# Substitutions in a minibinder against an ATP synthase delta/epsilon subunit

The target was the ATP synthase F1 complex delta/epsilon subunit N-terminal domain-containing protein from Actinomycetaceae.

Target sequence: MALQVSIVSRQAELFRGEATHVAIPTVTGSLGILPGRQPLLAAMQAGTVDLTLVGGGTRSIDVDEGFASVDEDEVTIVVDRQIGDQSE

Starting minibinder: SNEELIALVKQSLQVVRIAREDLEKAEEYQDTLEELKEKAKESGNSVFGSYLEQLLIVAYFKGTGLNEKEIQKLLDFFEEAIEDIAEELEAEAQ

Backbone model:
Amino acid sequence: MALQVSIVSRQAELFRGEATHVAIPTVTGSLGILPGRQPLLAAMQAGTVDLTLVGGGTRSIDVDEGFASVDEDEVTIVVDRQIGDQSE
Amino acid sequence: SNEELIALVKQSLQVVRIAREDLEKAEEYQDTLEELKEKAKESGNSVFGSYLEQLLIVAYFKGTGLNEKEIQKLLDFFEEAIEDIAEELEAEAQ
Repeated sequence: MALQVSIVSRQAELFRGEATHVAIPTVTGSLGILPGRQPLLAAMQAGTVDLTLVGGGTRSIDVDEGFASVDEDEVTIVVDRQIGDQSE
Repeated sequence: SNEELIALVKQSLQVVRIAREDLEKAEEYQDTLEELKEKAKESGNSVFGSYLEQLLIVAYFKGTGLNEKEIQKLLDFFEEAIEDIAEELEAEAQ
């Protein structure tokens, strides 16, 4: 029925919540994830993670390169460092 | 305690380094990773817990879906993030 989504950078949690759909920017193209997806591990390129939230709202999160994993309706997205910390 | 959490973080680094050399060996550490994940969640460190969850998927599925270069890049992400967490915890303990 719903995906449990966690999006983290090296330093902080960027998003945690429930979604009915997640679109991720993979290196081979945009990939949509729905509840019931078989296990997946995908390399992500820089782009936007688009979430359709439980309740009908949407959220878009701009991310750098990273990796997305799905198992048992848990979506975990790990991305590189937040921009503000990279420049020193 | 912070010292207990630091030890958990260092254990997870050992698994990442083993996976970097041989993903088949990382599979042998699934029970250890599951225990570390549960302890990370109990400590309230959701970032560390999320990294451990993804590492479990990598070990369990042996990186299915990623080529060798992508697997190494993912392991680089894990090692760097976990080292940052260890440094933060050690600094807090001073």

All structures and changes in binding described here were computed, not measured.

## Step 1: Y60K

Y60, on the binder's helix 3, had no stable contact with the target. Replacing it with lysine was predicted to strengthen binding greatly. K60 formed a salt bridge with target D71, probably gaining by bringing a flexible, positively charged side chain to an acidic patch. This design became the current lead.

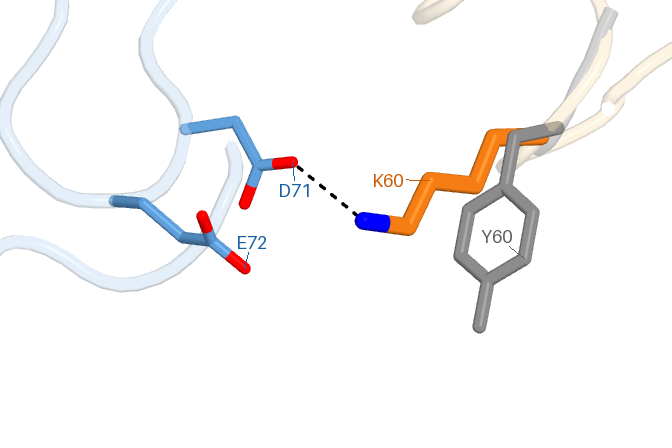
Y60K near target D71 and E72, with the old side chain in gray, the new one in orange and target residues in blue. Throughout, dashed lines are the polar contacts of just the one model drawn; the text follows the consensus of the predictions, so the two can differ.

## Step 2: Q54F

Binder Q54, on helix 3, lay against target F67, S69 and V78, hydrogen bonding to S69 and to the backbone of F67 and T76. With phenylalanine there, the modelled interface deteriorated. The ring touched target L41, F67, A68, S69, T76 and V78, but in this setting the broader packing apparently did not repay the lost hydrogen bonds.

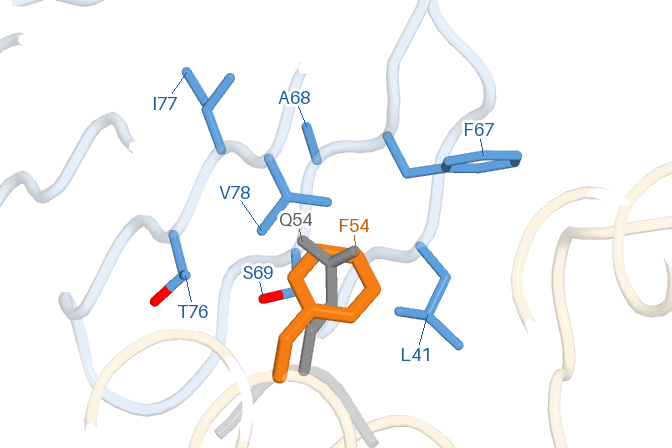
Q54F among target L41, F67, S69, T76 and V78.

## Step 3: L66F

L66, in the binder loop between helices 3 and 4, rested on target L41, A42, A43 and F67. The phenylalanine variant underperformed in silico. F66 kept the same partners, while binder V58 lost target L41 and binder Y51 lost its hydrogen bonds to the backbone of target S9 and R10. The larger ring may have disturbed how the binder sat.

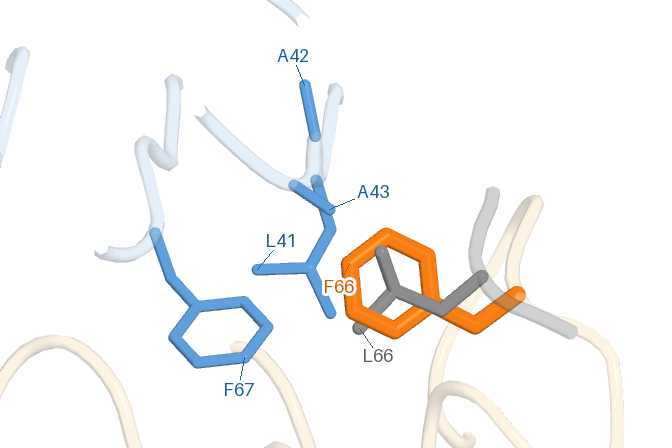
L66F beside target L41, A42, A43 and F67.

## Step 4: E53N

Binder E53, on helix 3, sat close to the like charge of target E74. Asparagine left predicted binding essentially unchanged, and the current lead stayed. N53 hydrogen bonded to target T76, and binder S50 to target S6. The repulsion may have cost little to begin with.

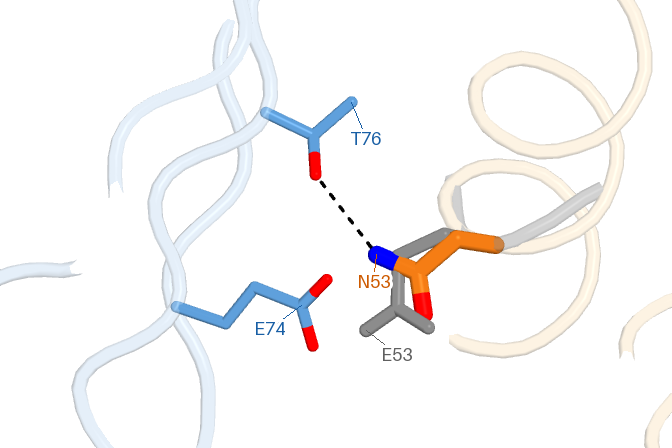
E53N near target E74 and T76.

## Step 5: K60H

Histidine replaced binder K60, the salt-bridge partner of target D71. The substitution was predicted to weaken binding. H60 made no lasting target contact, probably because histidine is shorter than lysine and mostly uncharged at neutral pH.

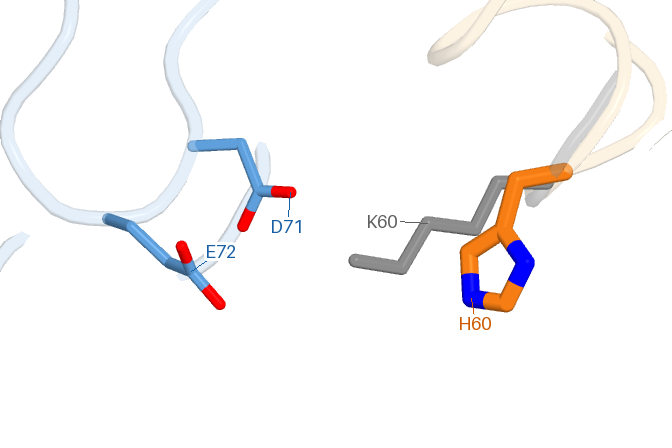
K60H near target D71 and E72.

## Step 6: S50R and F61Y

On binder helix 3, S50 touched target V8, and F61 lay against target P39 and D71. Together, S50R and F61Y underperformed the current lead in silico. R50 spread across target S6, V8 and T76, while Y61 kept its partners and added a hydrogen bond to D71. These gains did not explain the decline, and neither substitution could be singled out.

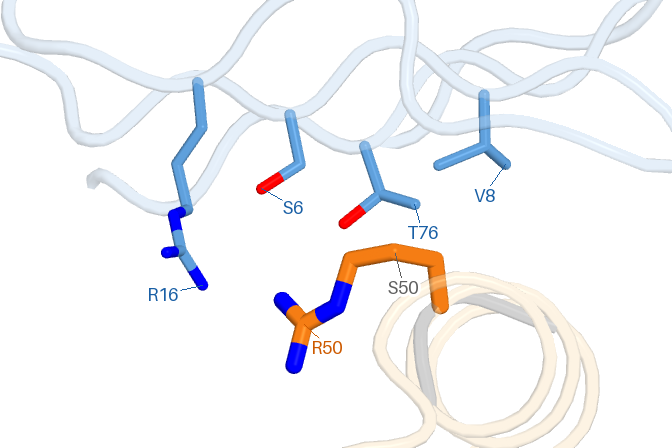
S50R with target S6, V8, R16 and T76.

## Step 7: G65L and E80S

Binder loop residue G65 only grazed target L41, and E80, on helix 4, formed a salt bridge with target R10. The modelled interface deteriorated when G65L and E80S were combined. L65 reached target P39, L40 and L41, and S80 held R10 by a hydrogen bond only. Binder I57, V58 and F61 each lost a contact. The missing charge pair, a loop deprived of its flexible glycine, or both could have been responsible.

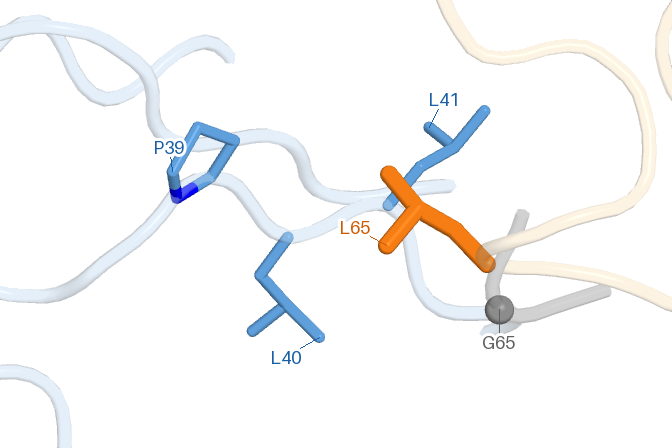
G65L beside target P39, L40 and L41.

## Step 8: I57F and E80Y

This step paired I57F, at a helix 3 residue touching target S69 and D71, with E80Y, at the binder's salt bridge to target R10. Binding was predicted to weaken. F57 extended to target P39, L40 and L41, but binder V58 lost L41, and Y80 hardly reached R10. Giving up the salt bridge was a plausible cost, though crowding by F57 could also have contributed.

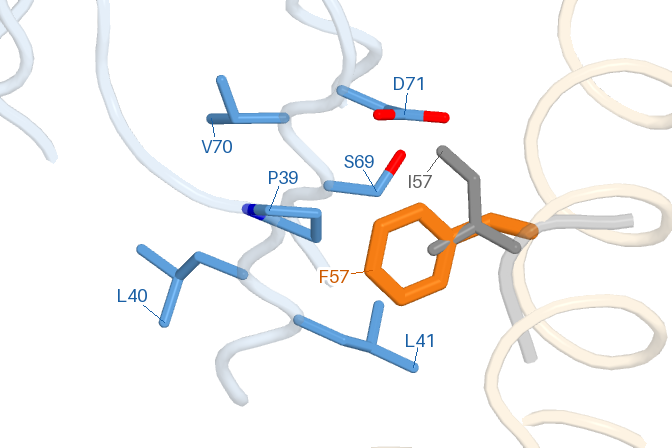
I57F among target P39, L40, L41, S69 and D71.

## Step 9: K60P

Binder K60, paired with target D71, was changed to proline. The modelled interface deteriorated sharply. P60 had no stable partner, binder F61 lost target P39, and binder Y51 lost its hydrogen bonds to the target backbone. Besides removing the charge, proline probably distorted helix 3, since it cannot donate a backbone hydrogen bond.

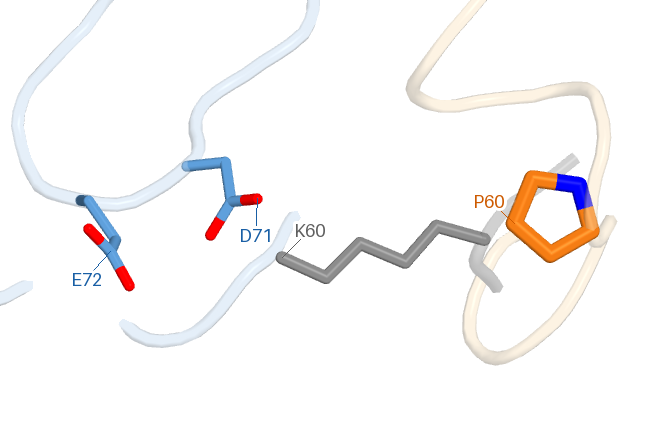
K60P near target D71 and E72.

## Step 10: V47Y

V47, early in binder helix 3, sat against target A12. Tyrosine in its place underperformed by a wide margin in silico. Y47 lay along the target from V8 to A12, but binder Y51 lost its hydrogen bonds to that stretch, and binder Q54 lost its bond to target S69. The ring may have been too bulky to fit without shifting the helix.

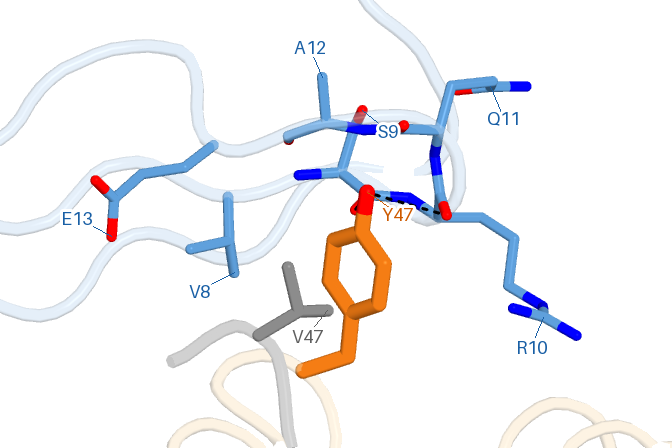
V47Y along target residues V8 to E13.

## Step 11: I57V, K60V and L66F

Before these substitutions, binder I57 touched target S69 and D71, K60 paired with D71, and L66 lay on target L41, A42, A43 and F67. The combination was predicted to weaken binding greatly. V57 kept only S69, V60 found no stable partner, and F66 retained the leucine's contacts. Losing the hold on D71 probably compounded the cost already seen for L66F alone.

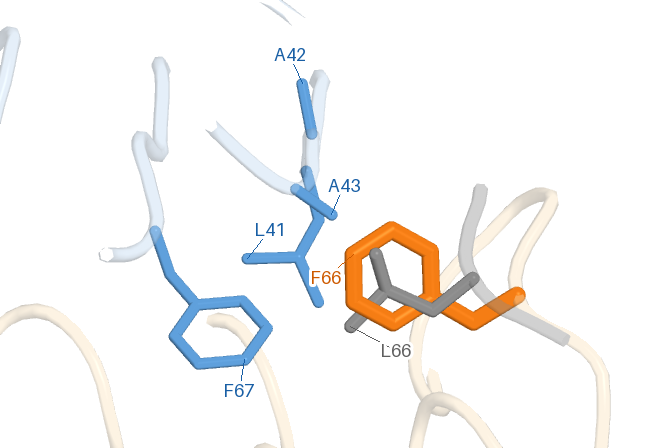
L66F with target L41, A42, A43 and F67.

## Step 12: K41Y, K60R and L74I

Binder K41, on helix 2, only brushed target E74; K60 paired with target D71; and binder L74, on helix 4, touched target F67. With K41Y, K60R and L74I together, the design fell far behind in silico. Its position on the target could not be predicted reliably, so no contacts could explain the result. Arginine preserved the charge at position 60, but its own effect remained unknown.

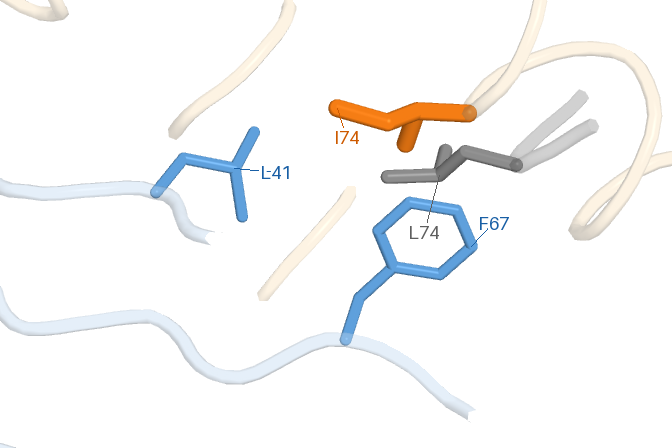
L74I with target L41 and F67.

## Step 13: Q54T and K60H

Binder Q54 hydrogen bonded to target F67, S69 and T76, and K60 formed the salt bridge with target D71. Under Q54T and K60H, the modelled interface deteriorated severely. T54 only skimmed target S69, T76 and V78, and H60 again lacked a partner. The decline exceeded that of K60H alone, suggesting that threonine was too short to supply either glutamine's hydrogen bonds or useful packing.

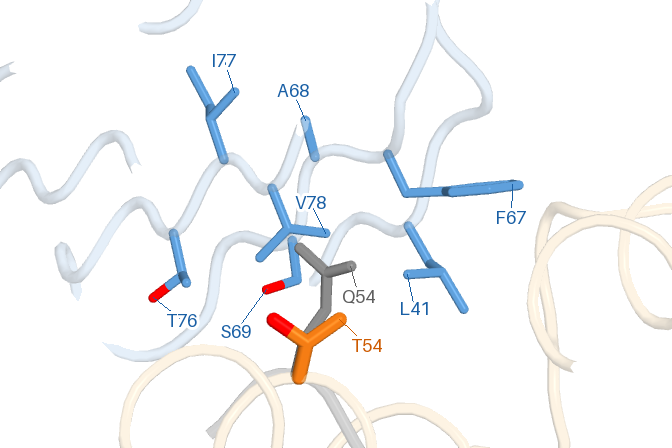
Q54T facing target F67, S69, T76 and V78.

## Step 14: S50E and K73R

Binder S50 touched target V8, while K73, on helix 4, paired with target E65 and lay against F67. S50E with K73R was predicted to weaken binding. E50 gained a hydrogen bond to target S6 and a salt bridge with R16, and R73 kept the lysine's contacts. Binder Y51 lost its hydrogen bonds to the target backbone, but the contacts offered no clear explanation.

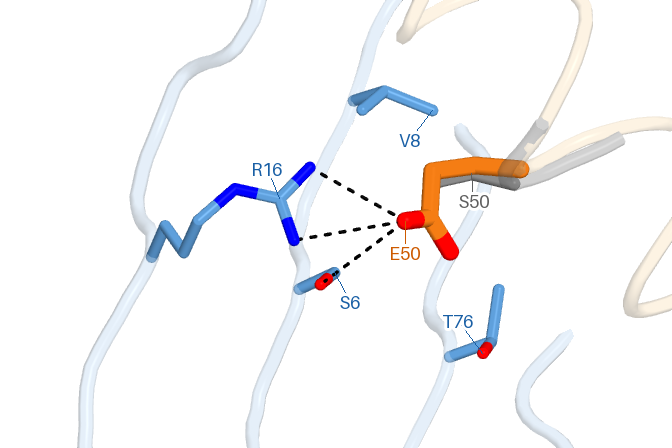
S50E with target S6, V8, R16 and T76.

## Step 15: S46Y and L74A

Binder S46, on helix 3, hydrogen bonded to target E13, and binder L74 touched target F67. The design carrying S46Y and L74A outperformed the current lead in silico and replaced it. Y46 lay against target R16, A74 still touched F67, and binder K41 gained a salt bridge with target E74. The ring's contact with arginine or a closer fit around alanine may have helped, but the two were not separated. Binder Y51 lost its bonds to the target backbone here too, so they appeared dispensable.

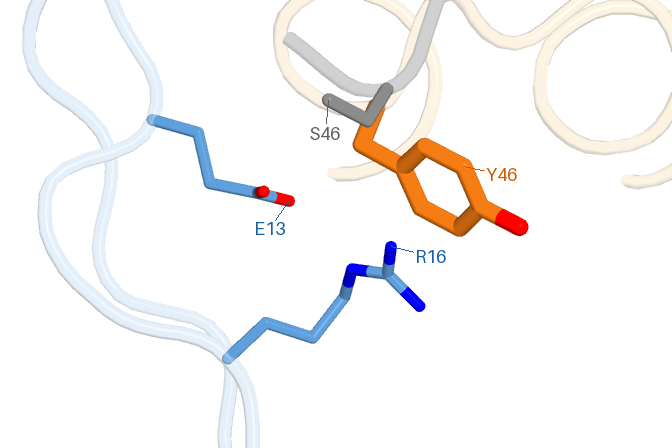
S46Y near target E13 and R16.

## Step 16: L66F

In the current lead, binder L66 touched only target L41. Phenylalanine in this setting was predicted to weaken binding greatly. F66 found no additional partner, and binder K41 lost its salt bridge with target E74. The ring may again have shifted the binder without adding useful packing.

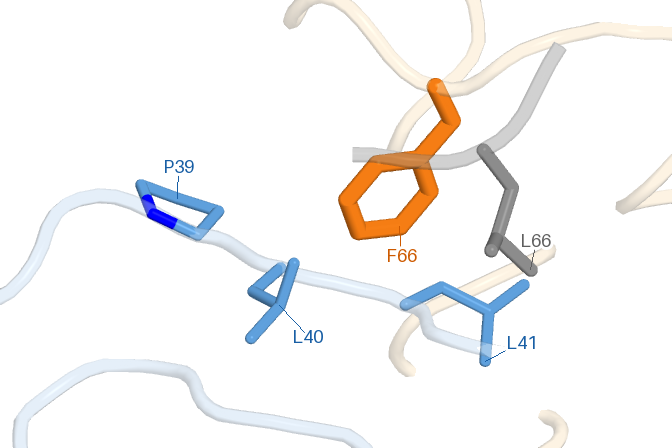
L66F near target P39, L40 and L41, with the old binder laid onto the new pose.

## Step 17: Y51N, Q54F and F61Y

All three substitutions lay on binder helix 3. Y51 touched target V78, Q54 hydrogen bonded to target F67, S69 and T76, and F61 rested on target P39 and D71. The modelled interface improved, and this design became the current lead.

N51 still touched V78, F54 lay against target L41, F67, S69 and V78, and Y61 added a hydrogen bond to D71. Binder I57 also reached L41, and binder S50 bonded to target S6. Q54F had underperformed alone, as had F61Y alongside S50R, so context evidently mattered. The smaller N51 may have made room for F54 one turn away, but no variant isolated this.

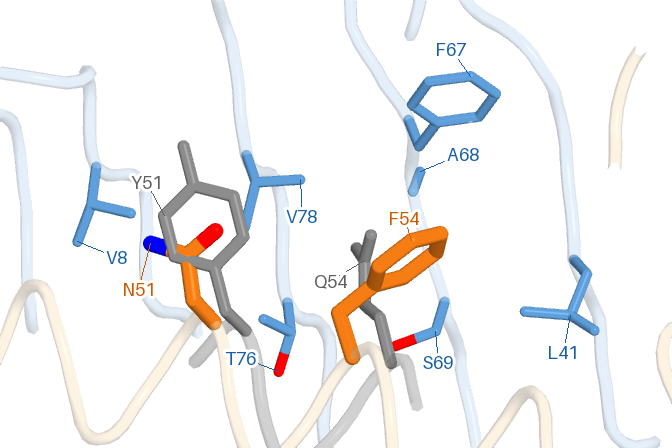
Q54F and Y51N with target V8, L41, F67, S69, T76 and V78.

## Step 18: L66F

Binder L66 now lay on target L41, A42 and A43. Changing it to phenylalanine gave a design that underperformed badly in silico. F66 moved to target P39, L40 and L41, while binder I57 lost L41 and binder K60 lost a salt bridge with target E72. As before, the ring seemed to fit only at the expense of contacts elsewhere.

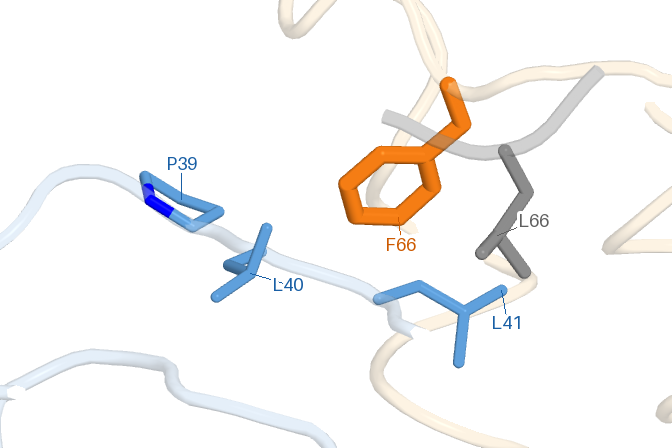
L66F beside target P39, L40 and L41, with the old binder superimposed on the new pose.

## Step 19: G65L

Binder G65, in marginal contact with target L41, was changed to leucine with no accompanying substitution. Predicted binding weakened, and the current lead stayed. L65 reached target P39, L40 and L41, but binder L66 lost target A42 and binder E70 lost target A43. Glycine probably allowed a loop shape that seated those neighbors better.

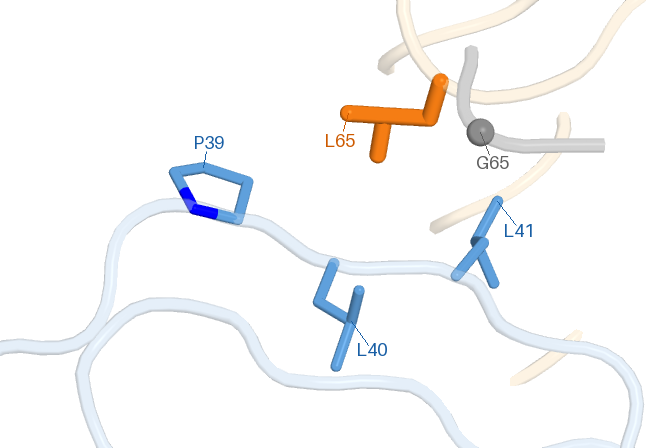
G65L against target P39, L40 and L41.

## The final design

The best design came from step 17 and carried S46Y, Y51N, Q54F, Y60K, F61Y and L74A. It far outperformed the starting design in silico, and its interface was predicted with confidence.

Final sequence: SNEELIALVKQSLQVVRIAREDLEKAEEYQDTLEELKEKAKESGNYVFGSNLEFLLIVAKYKGTGLNEKEIQKALDFFEEAIEDIAEELEAEAQ

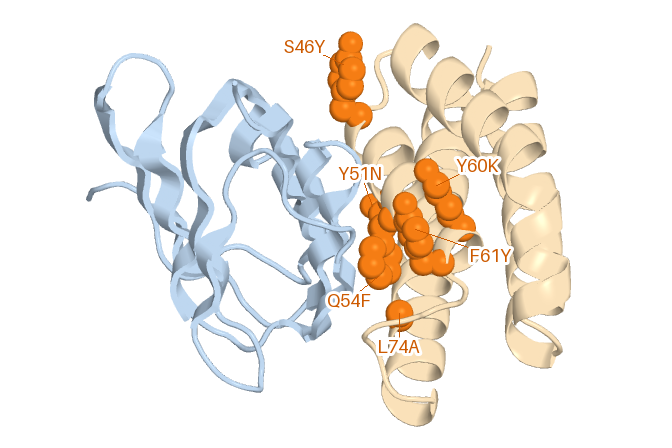
The final complex, with the target in pale blue, the binder in pale orange and side chains that differ from the start as orange spheres.

## What the predictions favored against this target

The clearest preference was for lysine at binder position 60, facing target D71 and E72. It gave the only large gain, and every design that replaced it lost ground. Beside it, Y61 covered target P39 and hydrogen bonded to D71. At the other edge, binder E80 paired with target R10, and both combinations that removed this acid underperformed.

Between these charges, the target's L41, F67 and V78 were covered by the binder's nonpolar F54, I57, V58, L66, A74 and F77. Position 54 appeared to need a side chain with enough reach: either hydrogen-bonding glutamine or, in the later design with N51 and Y61, phenylalanine. Y46, against target E13 and R16, was favored together with A74.

The predictions favored keeping valine at binder position 47, glycine at 65 and leucine at 66, and avoiding proline at 60 within helix 3. Larger residues at 47, 65 and 66 often touched more of the target, yet cost contacts elsewhere and weakened predicted binding.